Client: The target is a carrier domain-containing protein from unclassified Gammaproteobacteria.

Target sequence: MKIEELINLVNATLPEEITISAETDLVDDLGFDSLKYIDLVVMLENEYGIIIAEEKLSKIRTIKHLHEACLELA

Starting antibody Fv, with heavy (HC) and light (LC) chains each numbered sequentially: VH: QVQLVESGGGVVQPGRSLRLSCASSGFTIGDRGMHWVRQPPGKGLEWVAFITKDSRNKYYSDSVKGRFTISRDNSKNTVYLQMNSLRAEDTALYYCARYDFDSETGDEETYWGQGTLVTVSS VL: EIVLTQSPSSLSASVQDRVTITCRASQVIFSNLAWFQQKPGKAPKLLIYAADDLQSGVPSRFRGSGSGTDFTLTISSLQPEDFATYYCQQDLGADKTFGGGTKVDIK

The predicted pose of the binder on its target:
Amino acid sequence: MKIEELINLVNATLPEEITISAETDLVDDLGFDSLKYIDLVVMLENEYGIIIAEEKLSKIRTIKHLHEACLELA
Amino acid sequence: QVQLVESGGGVVQPGRSLRLSCASSGFTIGDRGMHWVRQPPGKGLEWVAFITKDSRNKYYSDSVKGRFTISRDNSKNTVYLQMNSLRAEDTALYYCARYDFDSETGDEETYWGQGTLVTVSS
Amino acid sequence: EIVLTQSPSSLSASVQDRVTITCRASQVIFSNLAWFQQKPGKAPKLLIYAADDLQSGVPSRFRGSGSGTDFTLTISSLQPEDFATYYCQQDLGADKTFGGGTKVDIK
Repeated sequence: MKIEELINLVNATLPEEITISAETDLVDDLGFDSLKYIDLVVMLENEYGIIIAEEKLSKIRTIKHLHEACLELA
Repeated sequence: QVQLVESGGGVVQPGRSLRLSCASSGFTIGDRGMHWVRQPPGKGLEWVAFITKDSRNKYYSDSVKGRFTISRDNSKNTVYLQMNSLRAEDTALYYCARYDFDSETGDEETYWGQGTLVTVSS
Repeated sequence: EIVLTQSPSSLSASVQDRVTITCRASQVIFSNLAWFQQKPGKAPKLLIYAADDLQSGVPSRFRGSGSGTDFTLTISSLQPEDFATYYCQQDLGADKTFGGGTKVDIK
């Protein structure tokens, strides 16, 4: 998964399209609440077969963190 | 070195309004989303509200939706809580809070003010 | 809204006792749980984040564990300064809801 694909996926969850970069914070910039965060994790699994380990999810704040976690398969 | 100071609390009658302020020092408030958390006397902590860095998104607990409005003025390093239609159950010590995350280490920190007391009574 | 249920609401213990406090989330929050300590007249203090990561300066007798919906805070040997109220908080997003708290009193 390329970072641009991840950015598009995240933008699809927002009420309006906004500029997202690798440094964008899911909560402080984008305002993810707990339900939206869960929906994103579920979508990654359903659409891309990506399962992020629970211990890594607690360390994800930015798009870059999320993308790096998506690349760590196995 | 981040310091948060709440103000604007007081005693008011039900149905009235108050505006709380949270002044920040020790660098830039605009670097984080900001929260309000309250604690009724002798009771537990209750998350109240959140605002993103640029004020695009605001969230409220169900207990305050439609009555409270969070806002910020980043040029003044200040966050506000406008509390309308106050009720006795809104009586609490109100904290503003900031949750910091170090993207390199994954370490977390939280910063809280001392709180400002709001008492709603007849 | 995610509800956190803490158990017990209060307990009495002696110095050097092992204390265990539990927190259950109404839905899966992965490992996005924090534990706070609060003493009377003070703001809460972060002890543990990410379920089991100890905050800098917090004594190693504090340990967090769990994931998913069931989480535990353990104090392996209670000290006089540990008599306080403890709160869990879910940290999955902006809506950082708290558990009801556990008051730890001296026996």

Consultant: All structures and binding effects here are computed, and only experiments could confirm them.

Client: The first round is LC D53E, in CDR-L2, where the aspartate forms a salt bridge with target K59. Which direction would binding move?

Consultant: Probably nowhere; the prediction stays flat. Glutamate keeps the bridge, while HC R32 gains one to target D28 and HC N57 hydrogen-bonds to the target's L30 backbone. The flexible lysine seems to accommodate either acid. The starting sequence remains the working design.

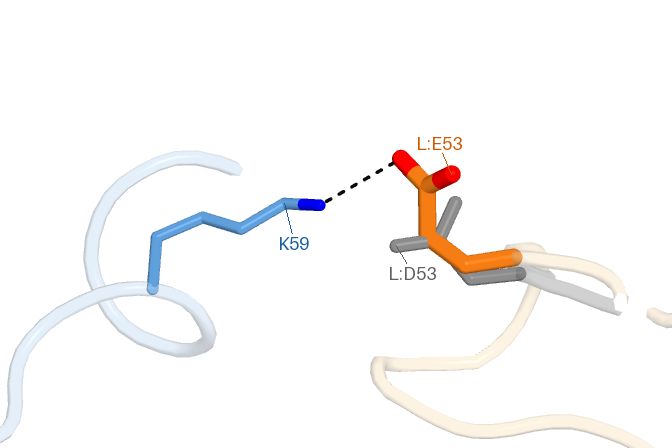
LC D53E is shown with the old side chain in gray, the new one in orange and target K59 in blue. The close-ups each come from a single predicted structure, whose polar contacts are dashed; the discussion ignores those that don't recur across predictions.

Client: HC G33, in CDR-H1, makes a backbone hydrogen bond to target D28. Is HC G33D a gain or a loss?

Consultant: Seemingly a large loss, with no reliable binding arrangement predicted. The aspartate may crowd a close backbone approach, and its charge may be repelled by target D28 and D29.

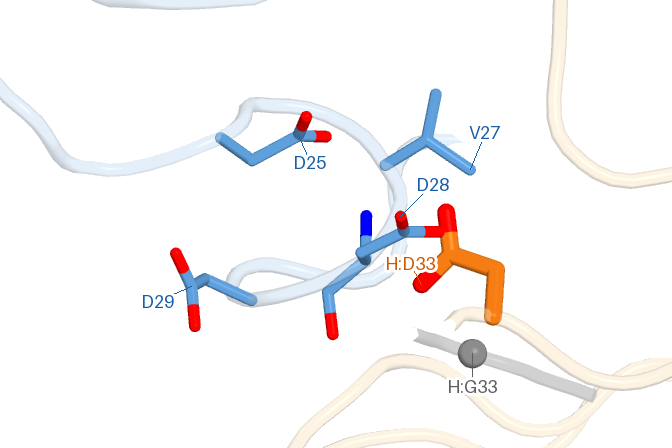
HC G33D is overlaid on the earlier pose, beside target D25, V27, D28 and D29.

Client: LC D95, in CDR-L3, rests against target D33 and S34, hydrogen-bonding to the serine's backbone and side chain. How would LC D95Y change engagement?

Consultant: It sharply weakens predicted engagement, leaving the antibody's placement uncertain. A bulky phenol probably cannot reproduce the compact carboxylate's paired hydrogen bonds.

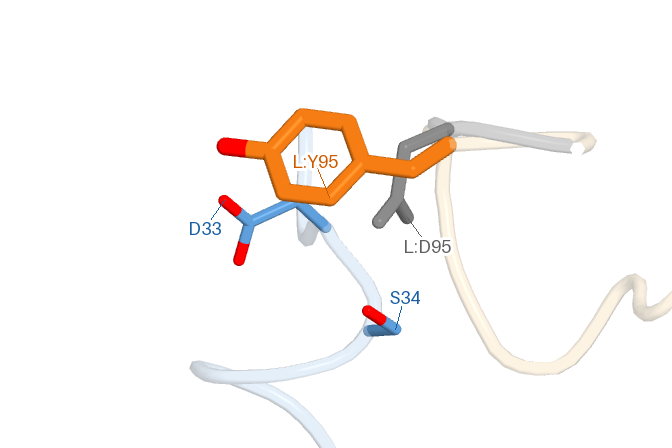
LC D95Y is overlaid on the earlier pose, beside target D33 and S34.

Client: LC F30, in CDR-L1, lies against target V41, E54 and L57. If the working design acquires LC F30Y, where does binding go?

Consultant: Upward by a lot in the prediction, so this becomes the working design. Tyrosine touches the same three residues, while two backbone hydrogen bonds disappear: HC S103 to target H65 and LC G68 to target E54. A hydroxyl might suit this partly polar patch, but the contacts do not explain the gain.

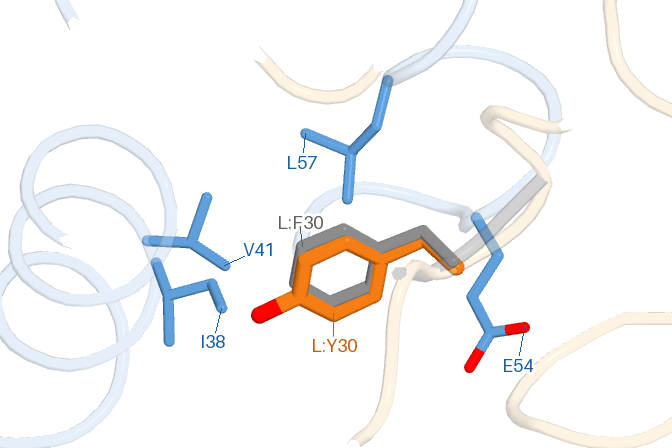
LC F30Y appears with target I38, V41, E54 and L57.

Client: LC Y30R replaces that ring on target V41, E54 and L57 with arginine. Gain or loss, in your view?

Consultant: A predicted loss. Arginine keeps target E54 and L57 and forms a salt bridge with target E45, and LC S31 now touches target E54. Contact with target V41 disappears, however, suggesting that the charge pair cannot make up for the ring's hydrophobic coverage.

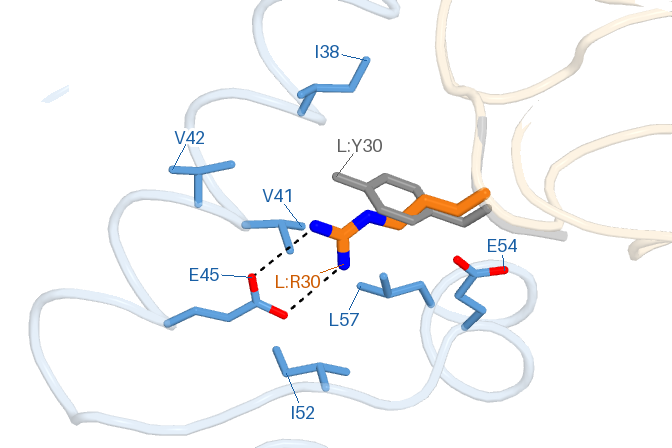
LC Y30R appears with target residues including V41, E45, E54 and L57.

Client: How would HC G33K, at the glycine whose backbone bonds to target D28, change engagement?

Consultant: It is expected to weaken it greatly, and no dependable complex emerges. A positive charge looks attractive beside the target's acids, yet lysine, like aspartate, fares very poorly. That points to limited room or a backbone shape requiring glycine.

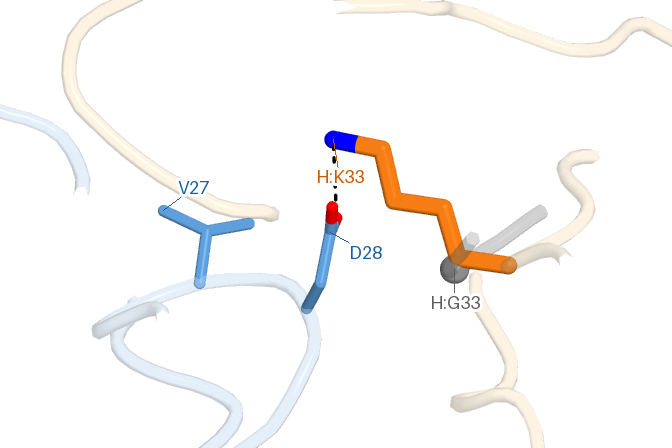
HC G33K appears with target V27 and D28.

Client: LC L92, in CDR-L3, nestles against target S34, Y37 and I38. Which way would LC L92Y move binding?

Consultant: Steeply downward, as modelled. The variant has no trustworthy position on the target, so its contacts are unknown. Leucine presumably fits this helical surface in a way the longer, flatter tyrosine cannot.

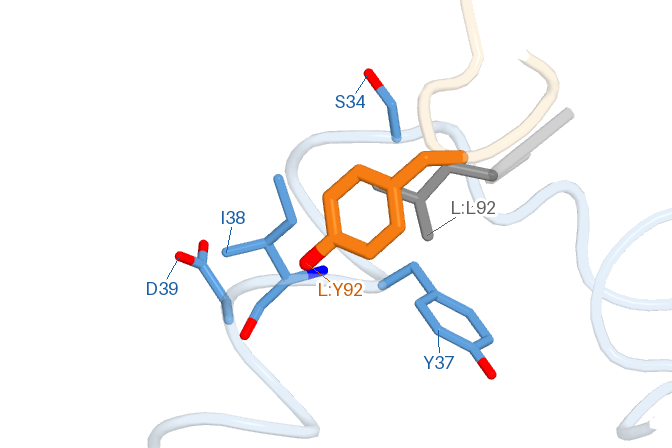
LC L92Y is overlaid on the earlier pose, beside target S34, Y37, I38 and D39.

Client: LC Y30N puts a small amide where tyrosine meets target V41, E54 and L57. Is that a gain or a loss?

Consultant: Seemingly a loss, going by the prediction. Asparagine reaches target E54 and L57 but, like arginine, misses V41. Both results suggest that an aromatic ring spans this patch better.

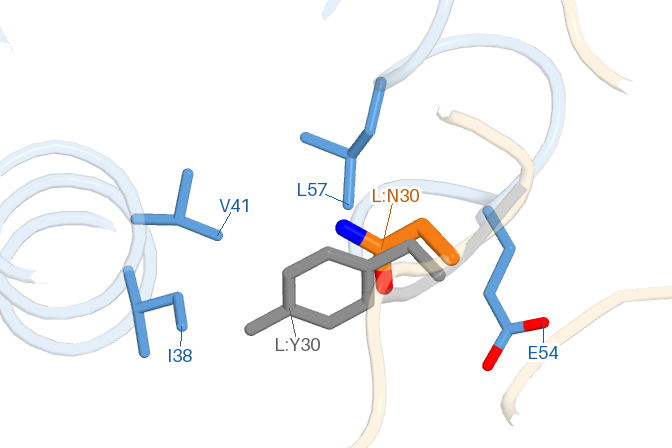
LC Y30N appears with target I38, V41, E54 and L57.

Client: LC G93, in CDR-L3, only grazes target V27, F32, D33 and S34. What would LC G93K do to engagement?

Consultant: It weakens it severely in the prediction, which settles on no convincing arrangement. Sparse contact need not mean spare room: glycine may let the loop lie close enough for neighboring LC A94 to hydrogen-bond with the target's F32 backbone.

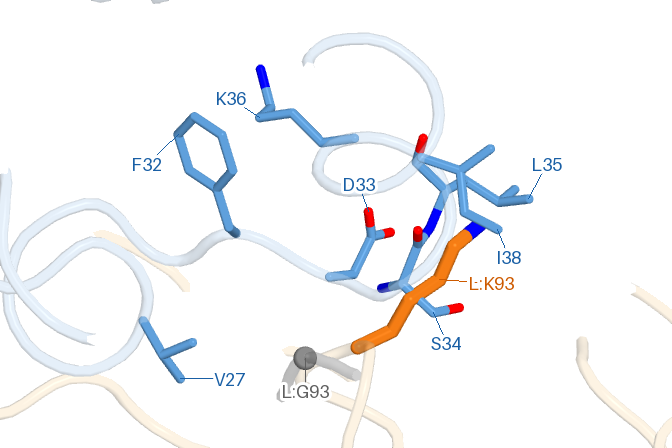
LC G93K is overlaid on the earlier pose, near target residues including V27, F32, D33 and S34.

Client: Suppose that glycine, skimming target V27 and F32 through S34, takes the substitution LC G93F. Where would binding move?

Consultant: Far downward, as computed. Phenylalanine finds target D33 and Y37, but LC D95 stops packing against target D33 and S34, and LC Y30 loses target V41. The ring appears to make its contacts by displacing more useful ones.

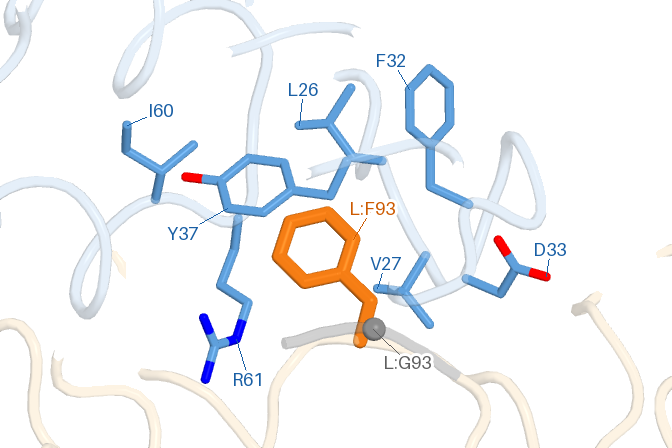
LC G93F appears with target residues including V27, F32, D33 and Y37.

Client: LC D95S shortens the residue that touches target D33 and bonds twice to target S34. Would you call it a gain or a loss?

Consultant: A large predicted loss. Serine makes no lasting target contact, LC I2 leaves target S34, and LC Y30 leaves target V41. Being small and polar is apparently insufficient without aspartate's reach and charge.

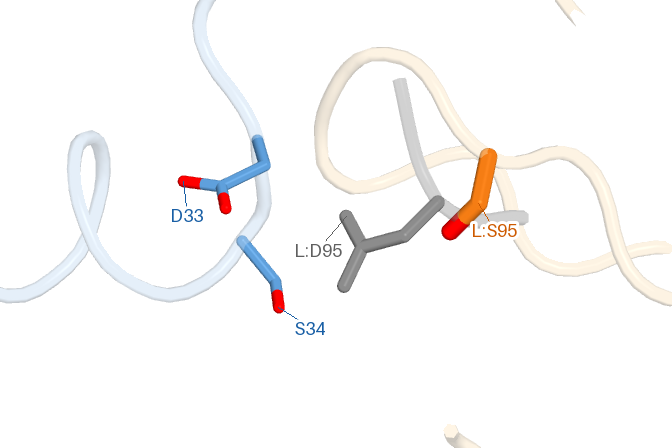
LC D95S appears with target D33 and S34.

Client: How would LC D95R, replacing the same aspartate on target D33 and S34, affect engagement?

Consultant: It weakens modelled engagement greatly. Arginine could in principle pair with target D33, but it holds no stable contact, and LC Y30 again loses target V41. With tyrosine and serine also unfavorable, the likely requirement is a carboxylate accepting hydrogen bonds at target S34.

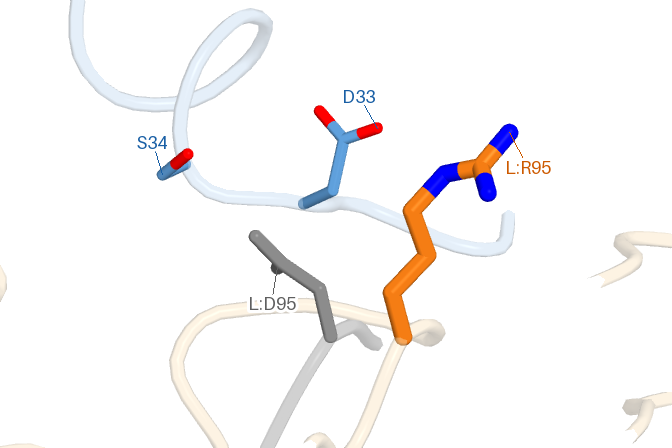
LC D95R appears with target D33 and S34.

Client: HC G106, in CDR-H3, makes a backbone hydrogen bond to target K59. If the working design acquires HC G106D, which direction does binding take?

Consultant: Upward in the prediction, and the substitution joins LC F30Y in the working design. The aspartate itself has no persistent target contact. Elsewhere, HC Y59 gains a hydrogen bond to target K36 and LC A50 meets target K59, while HC F101 loses target K59 and LC I2 loses target S34. The benefit may come from a small resettling of the interface, though the contacts give no direct explanation.

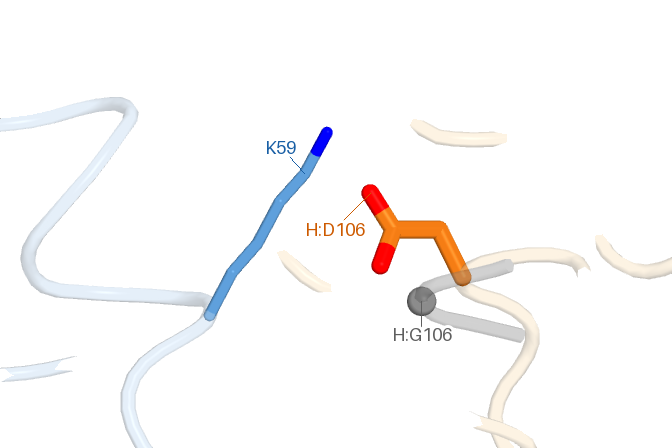
HC G106D appears with target K59.

Client: LC G93Y puts tyrosine at the glycine that brushes target V27, F32, D33 and S34. Is that variant a gain or a loss?

Consultant: Seemingly a large loss, and the predicted complex is too uncertain to assign contacts. Lysine, phenylalanine and tyrosine all do badly here, suggesting that this turn of CDR-L3 lacks room for a large side chain or depends on glycine's flexibility.

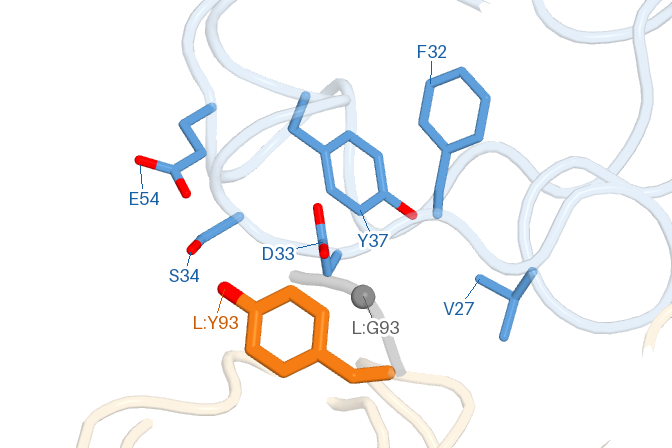
LC G93Y appears with target residues including V27, F32, D33, S34 and Y37.

Client: LC Y30 now lies against target Y37, V41, E54 and L57. How would restoring phenylalanine with LC Y30F change engagement?

Consultant: It leaves predicted engagement about the same, so tyrosine stays. Phenylalanine keeps those contacts and adds target I38. Tyrosine's large earlier advantage does not reappear alongside HC D106, so it may depend on context or reflect variability in the predictions. The case for the ring is firmer than that for its hydroxyl.

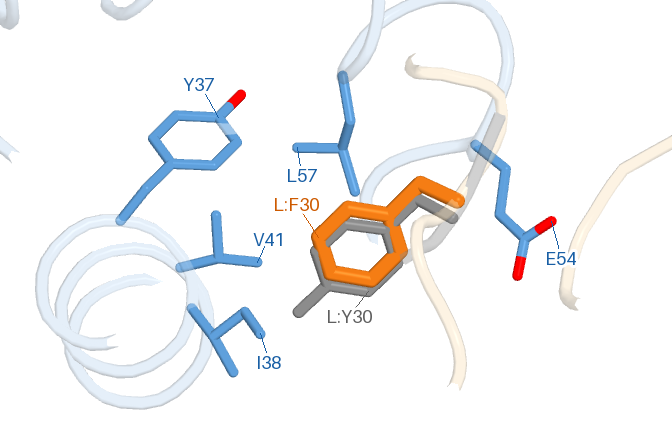
LC Y30F appears with target Y37, I38, V41, E54 and L57.

Client: Which design comes out best overall?

Consultant: The one carrying LC F30Y/HC G106D, which is predicted to bind far better than the starting antibody, with a confidently modelled interface.

Final sequence: VH: QVQLVESGGGVVQPGRSLRLSCASSGFTIGDRGMHWVRQPPGKGLEWVAFITKDSRNKYYSDSVKGRFTISRDNSKNTVYLQMNSLRAEDTALYYCARYDFDSETDDEETYWGQGTLVTVSS VL: EIVLTQSPSSLSASVQDRVTITCRASQVIYSNLAWFQQKPGKAPKLLIYAADDLQSGVPSRFRGSGSGTDFTLTISSLQPEDFATYYCQQDLGADKTFGGGTKVDIK

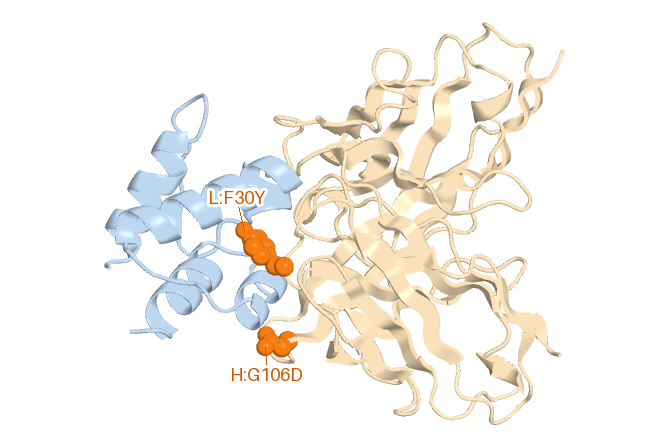
The whole final complex shows the target in pale blue and the binder in pale orange, with the LC F30Y/HC G106D side chains as orange spheres.

Client: What does this target want from a binder?

Consultant: The predictions favor a closely fitting CDR-L3: leucine at LC 92 against target S34, Y37 and I38, glycine at LC 93, and aspartate at LC 95 to hydrogen-bond with target S34. They also favor an aromatic ring at LC 30, spanning target V41, E54 and L57, and glycine at HC 33, whose backbone meets target D28. Either acid serves at LC 53 opposite target K59, and aspartate is preferred to glycine at HC 106, apparently for indirect reasons.

The modelled interface also includes salt bridges from HC R32, K53 and R56 to the target's acids, and aromatic contacts from HC F50, Y59 and F101, though no substitution tests these.

The predictions argue against large side chains at LC 93, aspartate or lysine at HC 33, tyrosine at LC 92, and giving up the LC 95 carboxylate or the LC 30 ring, even when the replacement offers a charge complementary to the target's.